User: The target is a DUF3847 domain-containing protein from Bacillota.

Target sequence: MFEKIRIKNQIKKLKKEITLNERKRARSQAALIEAILQNTSPSDDDVDFFNYYTEQINNSREKISNLQSKIDKNKK

Starting binder: MSKEEKAKKLARENASLLRNFLGVGKSIVISKDDFKILKEVLQVLKENSGNVIHELLKLTAEYFAKDEEITEDDVIKAVEKALSE

Predicted starting complex, target first:
Amino acid sequence: MFEKIRIKNQIKKLKKEITLNERKRARSQAALIEAILQNTSPSDDDVDFFNYYTEQINNSREKISNLQSKIDKNKK
Amino acid sequence: MSKEEKAKKLARENASLLRNFLGVGKSIVISKDDFKILKEVLQVLKENSGNVIHELLKLTAEYFAKDEEITEDDVIKAVEKALSE
């Protein structure tokens, strides 16, 4: 089996992880928006979740970038 | 400077922060200090247009459904449109 196919499957998996984490981040975002609009203190848990999922998304994107670079270099 | 013009300027000055908070796509962690700024920005925008926050949430939902990345320009255009209505 070709190494490029394995790398492309890893990228597809990471993209699915990003989509799931974006959904989770959006739930925390909605809670933070409601607190901000009502001029109340946002939940510490929602701030922590929002930033945690942001970090997970960024980590997955970095992994995709590295894997994509491997595919590009192997073509040349 | 009018209230509307000040609100548009504030949105342009904080477009990156707004995009990071709303973002589907590339995002960075938002610091505690930046959450303070975000709260102030959103409250000013709400005072200038009752529709602006809903337009921003609508933008996020639309880009999430398309699996597309929100840009700073998308945010600015949505805010300026809402403030002009």

All structures and binding changes here are computed predictions, not measurements.

In which direction does changing the binder's Val29 to Pro push binding?

Reply: Upward, in the prediction, so this becomes the running best. Both side chains rest against the target's Asn51 and Glu55, so the contacts don't explain the gain. Proline may stiffen this binder loop in a useful shape.

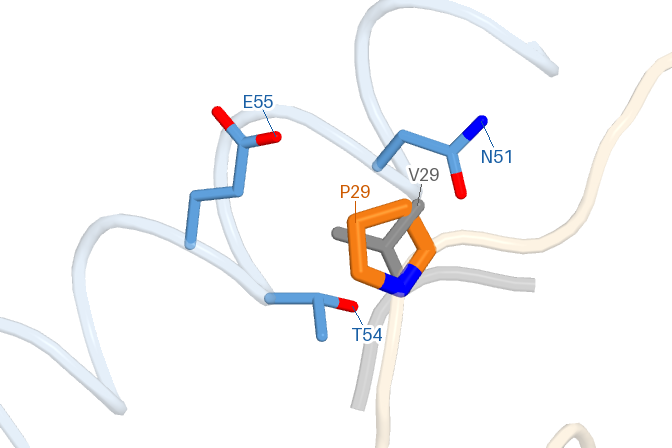
Val29 to Pro beside target Asn51, Thr54 and Glu55, with the old side chain gray, the new one orange and target residues blue. Only one of the repeated predictions is pictured each time, with dashes for its possible hydrogen bonds; the text goes by what most predictions agree on, which may be fewer bonds.

User: Is Lys32 to Arg likely to hurt the interaction?

Reply: No, predicted binding stays about the same, and Lys32 remains. In the binder's second helix, lysine forms a salt bridge with target Asp44. Arginine keeps the charge but only grazes Asp44 and Asp48.

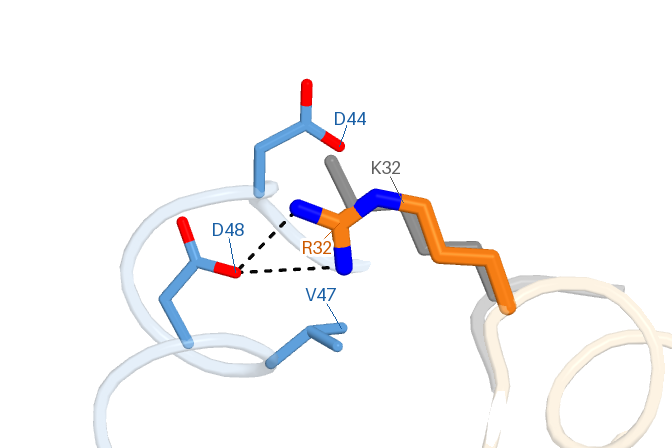
Lys32 to Arg, with target Asp44, Val47 and Asp48.

User: Is the Lys39 to Phe variant a stronger binder?

Reply: Yes, it is predicted to be stronger and is carried forward. Lysine, in the second helix, touches target Ile36 and hydrogen-bonds to the Thr40 backbone. Phenylalanine lies against target Leu32, Ile36 and Pro42, a nonpolar patch that probably suits a ring better. Elsewhere, binder Lys32 gains a salt bridge to target Asp48, while binder Gln43 loses its hydrogen bond to target Asn39.

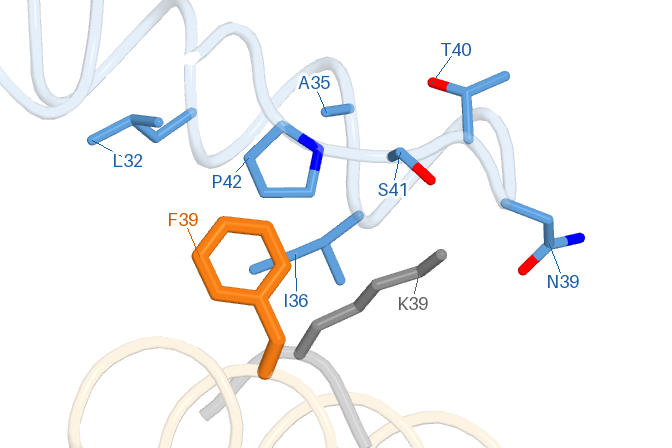
Lys39 to Phe, with target residues including Leu32, Ile36 and Pro42.

User: Which way do Arg19 to Lys and Leu42 to Met together push binding?

Reply: Upward, as modelled, and both join the running best. Position 19, in the first helix, has no stable target contact either way, and position 42, in the second, meets target Ile36 before and after. Binder Phe39 now also reaches target Ala35 and Ser41, while binder Ile30 leaves target Phe50. This step alone cannot credit either change.

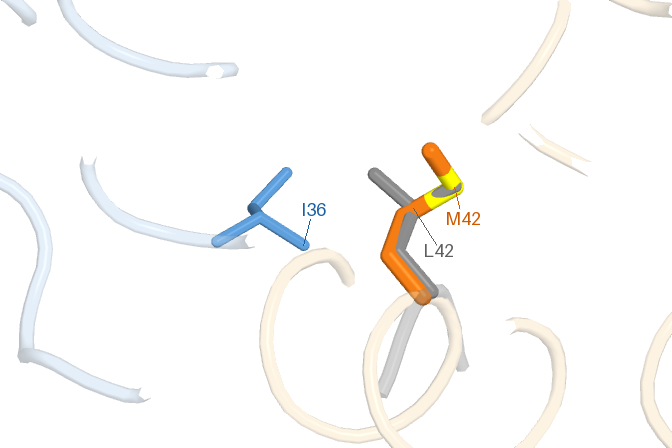
Leu42 to Met, with target Ile36.

User: Are Phe35 to Leu and Phe39 to Lys together likely to hurt?

Reply: Yes, predicted binding falls sharply, so neither is kept. Phe35, in the second helix, nestles against target Leu32, Val47 and Phe50, whereas leucine only brushes Pro42 and Val47. Lys39 meets just target Ile36 and Asn39. Lost nonpolar packing is a plausible cause, though this step doesn't separate the two changes.

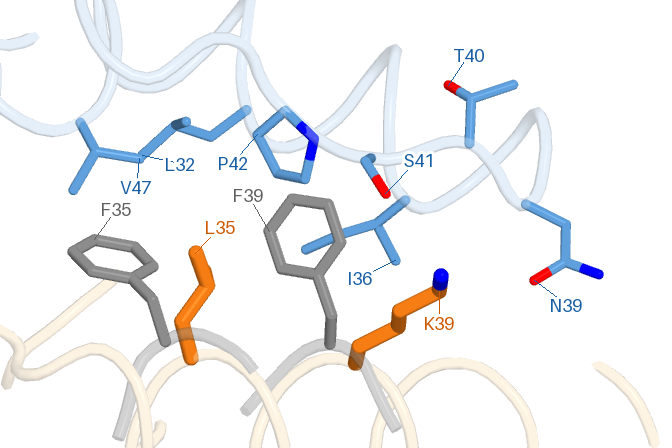
Phe35 to Leu and Phe39 to Lys, with target residues including Leu32, Ile36 and Val47.

User: Does Met42 to Leu make a stronger binder?

Reply: No, it is predicted to be weaker, so Met42 stays. Since Lys19 is unchanged, this isolates a benefit from methionine. Both side chains touch target Ile36, but with leucine, binder Phe39 loses contact with target Ser41. Flexible methionine may let the neighboring ring settle better.

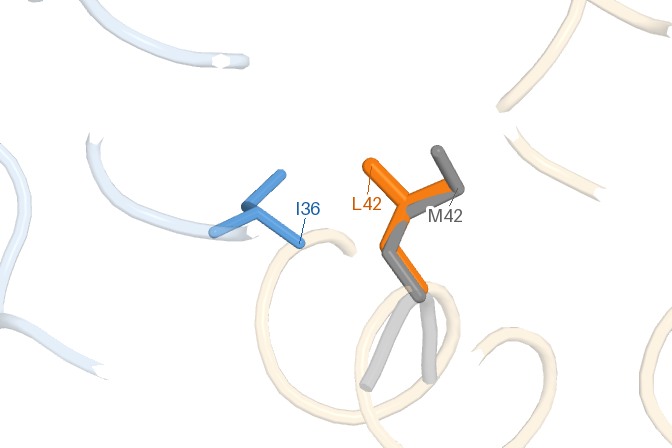
Met42 to Leu, with target Ile36.

User: In which direction does Phe39 to Pro move binding?

Reply: Steeply downward in the prediction, and Phe39 stays. The ring spans target Leu32, Ala35, Ile36 and the loop from Thr40 to Pro42, while proline reaches only Ile36 and Pro42. Lacking a backbone amide hydrogen, proline may also distort the binder's helix.

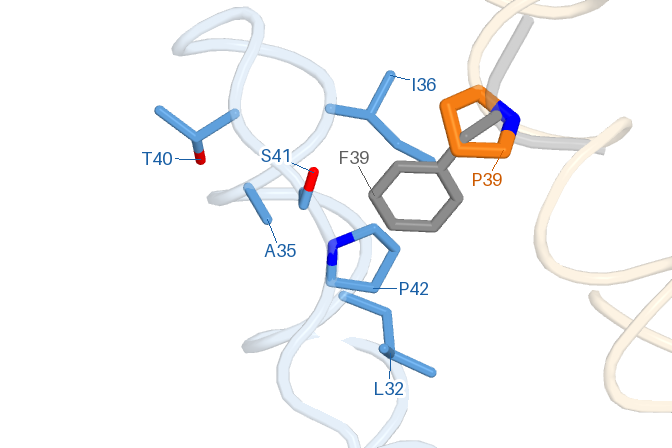
Phe39 to Pro, with target residues including Leu32, Ile36 and Pro42.

User: Is Phe39 to Lys alone likely to harm the interaction?

Reply: Yes, the expected loss is large, so the running best stands. Lysine touches target Ile36 and Asn39 and hydrogen-bonds to the Thr40 backbone, but that apparently cannot replace the ring's broad packing, even with binder Phe35 intact.

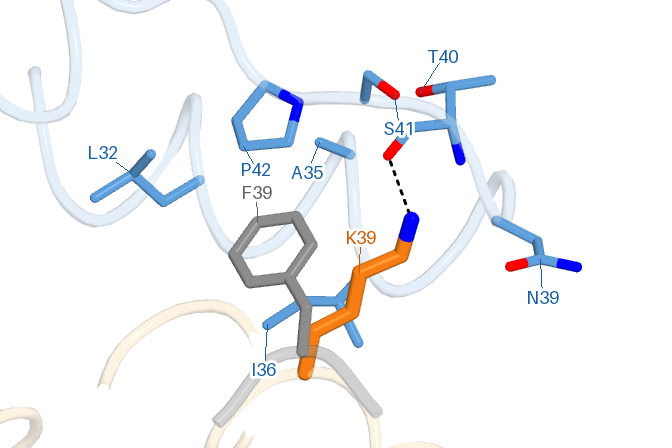
Phe39 to Lys, with target residues including Ile36, Asn39 and Thr40.

User: Is the Asn20 to Asp variant a stronger binder?

Reply: Yes, it is computed to be stronger and becomes the running best. Either residue, in the first helix, only skims target Phe50. The change adds a negative charge, but the contacts don't explain the gain.

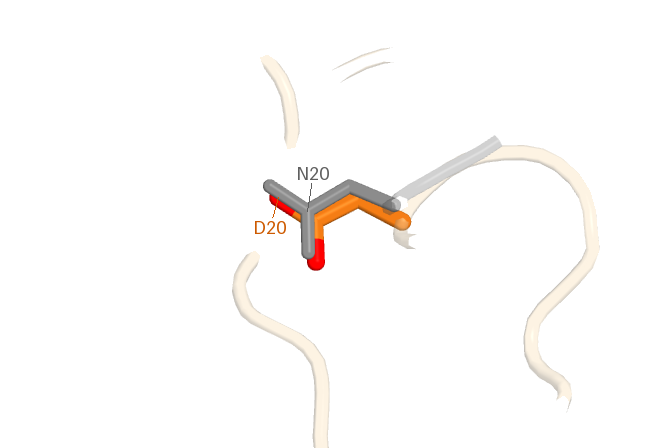
Asn20 to Asp, with no target residue close enough to draw.

User: Where does Lys32 to Arg push binding on this running best?

Reply: Nowhere much, by the prediction, so Lys32 remains. Lysine touches target Val47 and pairs with Asp48, while arginine leaves Val47 and pairs with both Asp44 and Asp48. The extra salt bridge may add little because water competes for these charges.

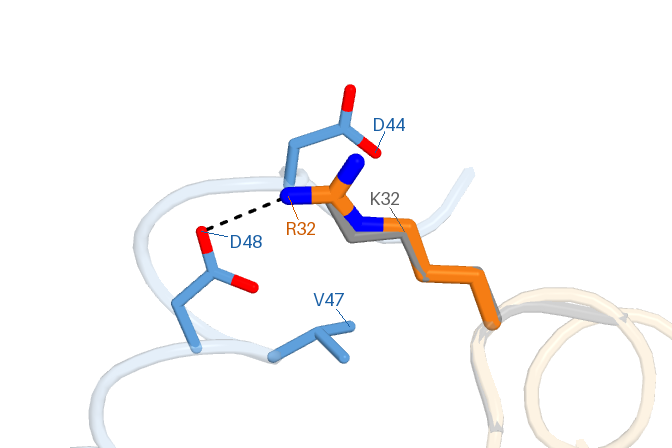
Lys32 to Arg, with target Asp44, Val47 and Asp48.

User: Is Ser84 to Ala likely to hurt?

Reply: No, modelled binding is about the same, and the change is not kept. Neither residue, in the binder's fourth helix, makes lasting contact with the target.

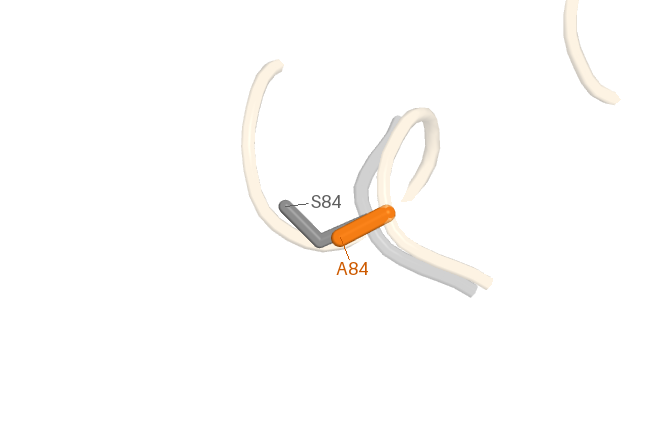
Ser84 to Ala, with no target residue close enough to draw.

User: Does the Ser27 to Ala variant bind more strongly?

Reply: No, it is predicted to be far weaker, so Ser27 stays. This loop position keeps its backbone hydrogen bond to target Asn58, but alanine lacks the hydroxyl that bonds to target Arg25. Binder Leu22 also loses its backbone bond to target Gln29, suggesting that serine helps position this whole stretch.

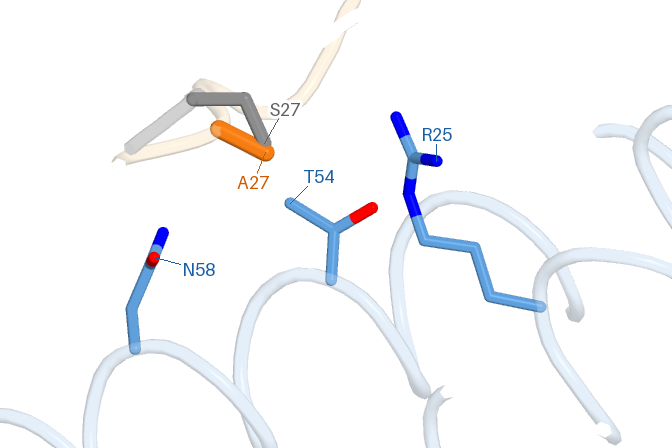
Ser27 to Ala, with target Arg25, Thr54 and Asn58.

User: In which direction does Phe35 to Met push binding?

Reply: Predicted binding stays roughly put, and Phe35 is retained. Methionine keeps the contacts with target Leu32 and Val47 and trades Phe50 for Pro42. A long nonpolar side chain seems able to stand in for the ring here.

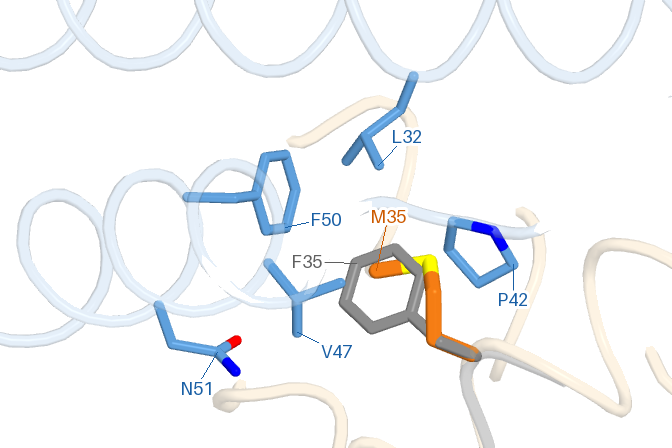
Phe35 to Met, with target residues including Leu32, Pro42, Val47 and Phe50.

User: Is Ile28 to Asp likely to weaken the interaction?

Reply: No, it is expected to stay about the same, and Ile28 remains. This loop isoleucine only grazes target Thr54 and Asn58, and aspartate grazes Thr54, so there is probably little packing to lose.

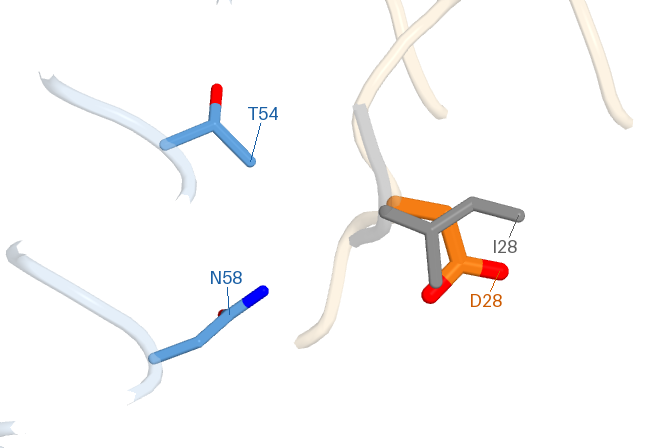
Ile28 to Asp, with target Thr54 and Asn58.

User: Is the Lys46 to Leu variant a stronger binder?

Reply: No, it is predicted to be much weaker and is dropped. From the second helix, lysine hydrogen-bonds to target Asn39 and the Ile36 backbone, which a leucine side chain cannot do. Leucine's placement is uncertain in the model, so blaming those lost bonds is tentative.

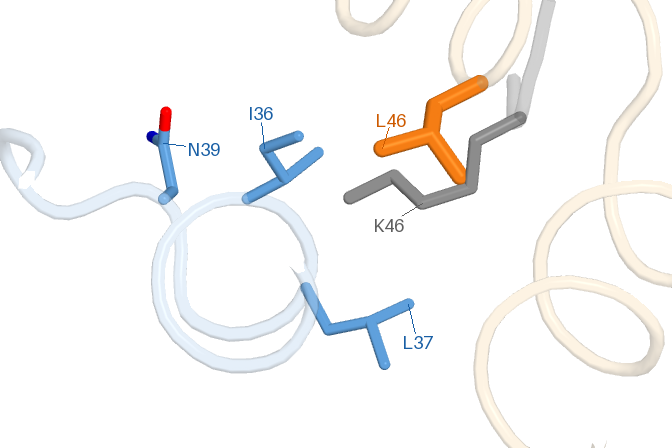
Lys46 to Leu, with target Ile36, Leu37 and Asn39.

User: Which way does Ile30 to Thr move binding?

Reply: Sharply downward, as computed, so Ile30 stays. This loop position keeps its backbone hydrogen bond to target Asn51, and binder Asp20 even gains one to target Arg25. The contacts don't account for the loss, though smaller, polar threonine may support the loop less well.

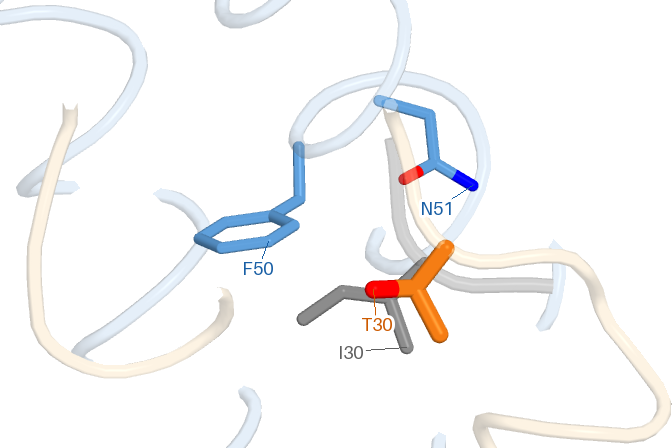
Ile30 to Thr, with target Phe50 and Asn51.

User: Is Ile30 to Met likely to hurt?

Reply: Yes, the predicted loss is large, and Ile30 again stays. The backbone bond to target Asn51 survives, but binder Ser27, Lys32 and Phe39 lose their links to target Arg25, Asp48 and Ser41, respectively. Since nonpolar methionine and branched threonine both fare poorly, isoleucine's combination of shape and hydrophobicity may be what holds the loop in place.

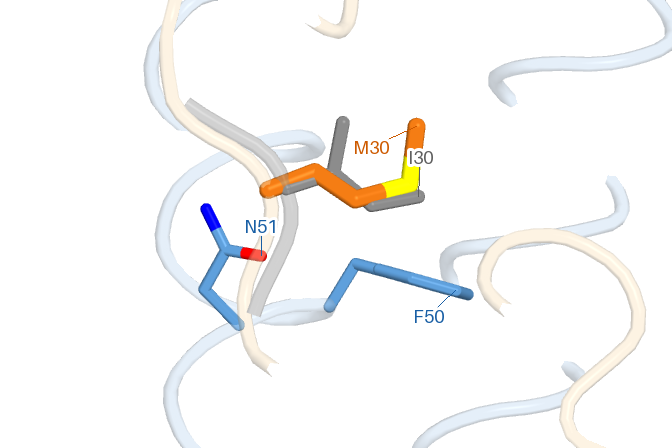
Ile30 to Met, with target Phe50 and Asn51.

User: Which design is best overall, and what does this target want from a binder?

Reply: The best carries Arg19 to Lys, Asn20 to Asp, Val29 to Pro, Lys39 to Phe and Leu42 to Met, and is predicted to bind far better than the start.

Final binder: MSKEEKAKKLARENASLLKDFLGVGKSIPISKDDFKILFEVMQVLKENSGNVIHELLKLTAEYFAKDEEITEDDVIKAVEKALSE

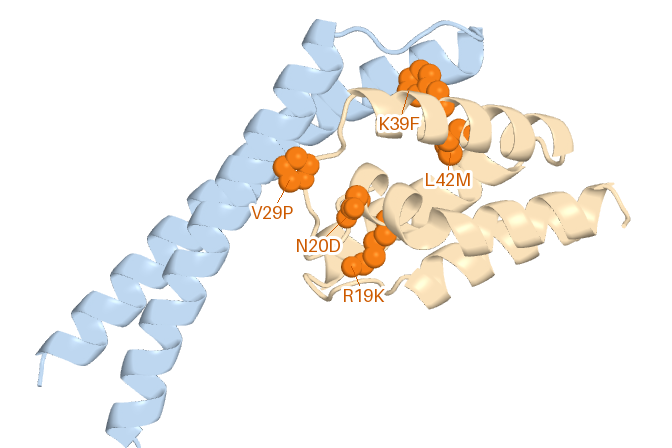
The final complex, with the target pale blue, the binder pale orange and side chains that differ from the start as orange spheres.

The predictions favor broad nonpolar coverage of the target's Leu32, Ile36, Pro42 and Val47. On the binder, that means phenylalanine at 39, methionine at 42, and phenylalanine or methionine at 35. Binder Phe21, Ile53 and Leu57 add nonpolar packing, though no step tests them.

Around that patch, they favor hydrogen bonds from binder Ser27 to target Arg25, and from binder Lys46 to target Asn39 and the Ile36 backbone. The binder loop does best with Pro29 and Ile30, and Asp20 helps for unclear reasons.

They argue against lysine or proline at binder position 39, leucine at 42 or 46, alanine at 27, and threonine or methionine at 30. The changes tried at 28, 32 and 84 make little predicted difference, even when one adds a salt bridge.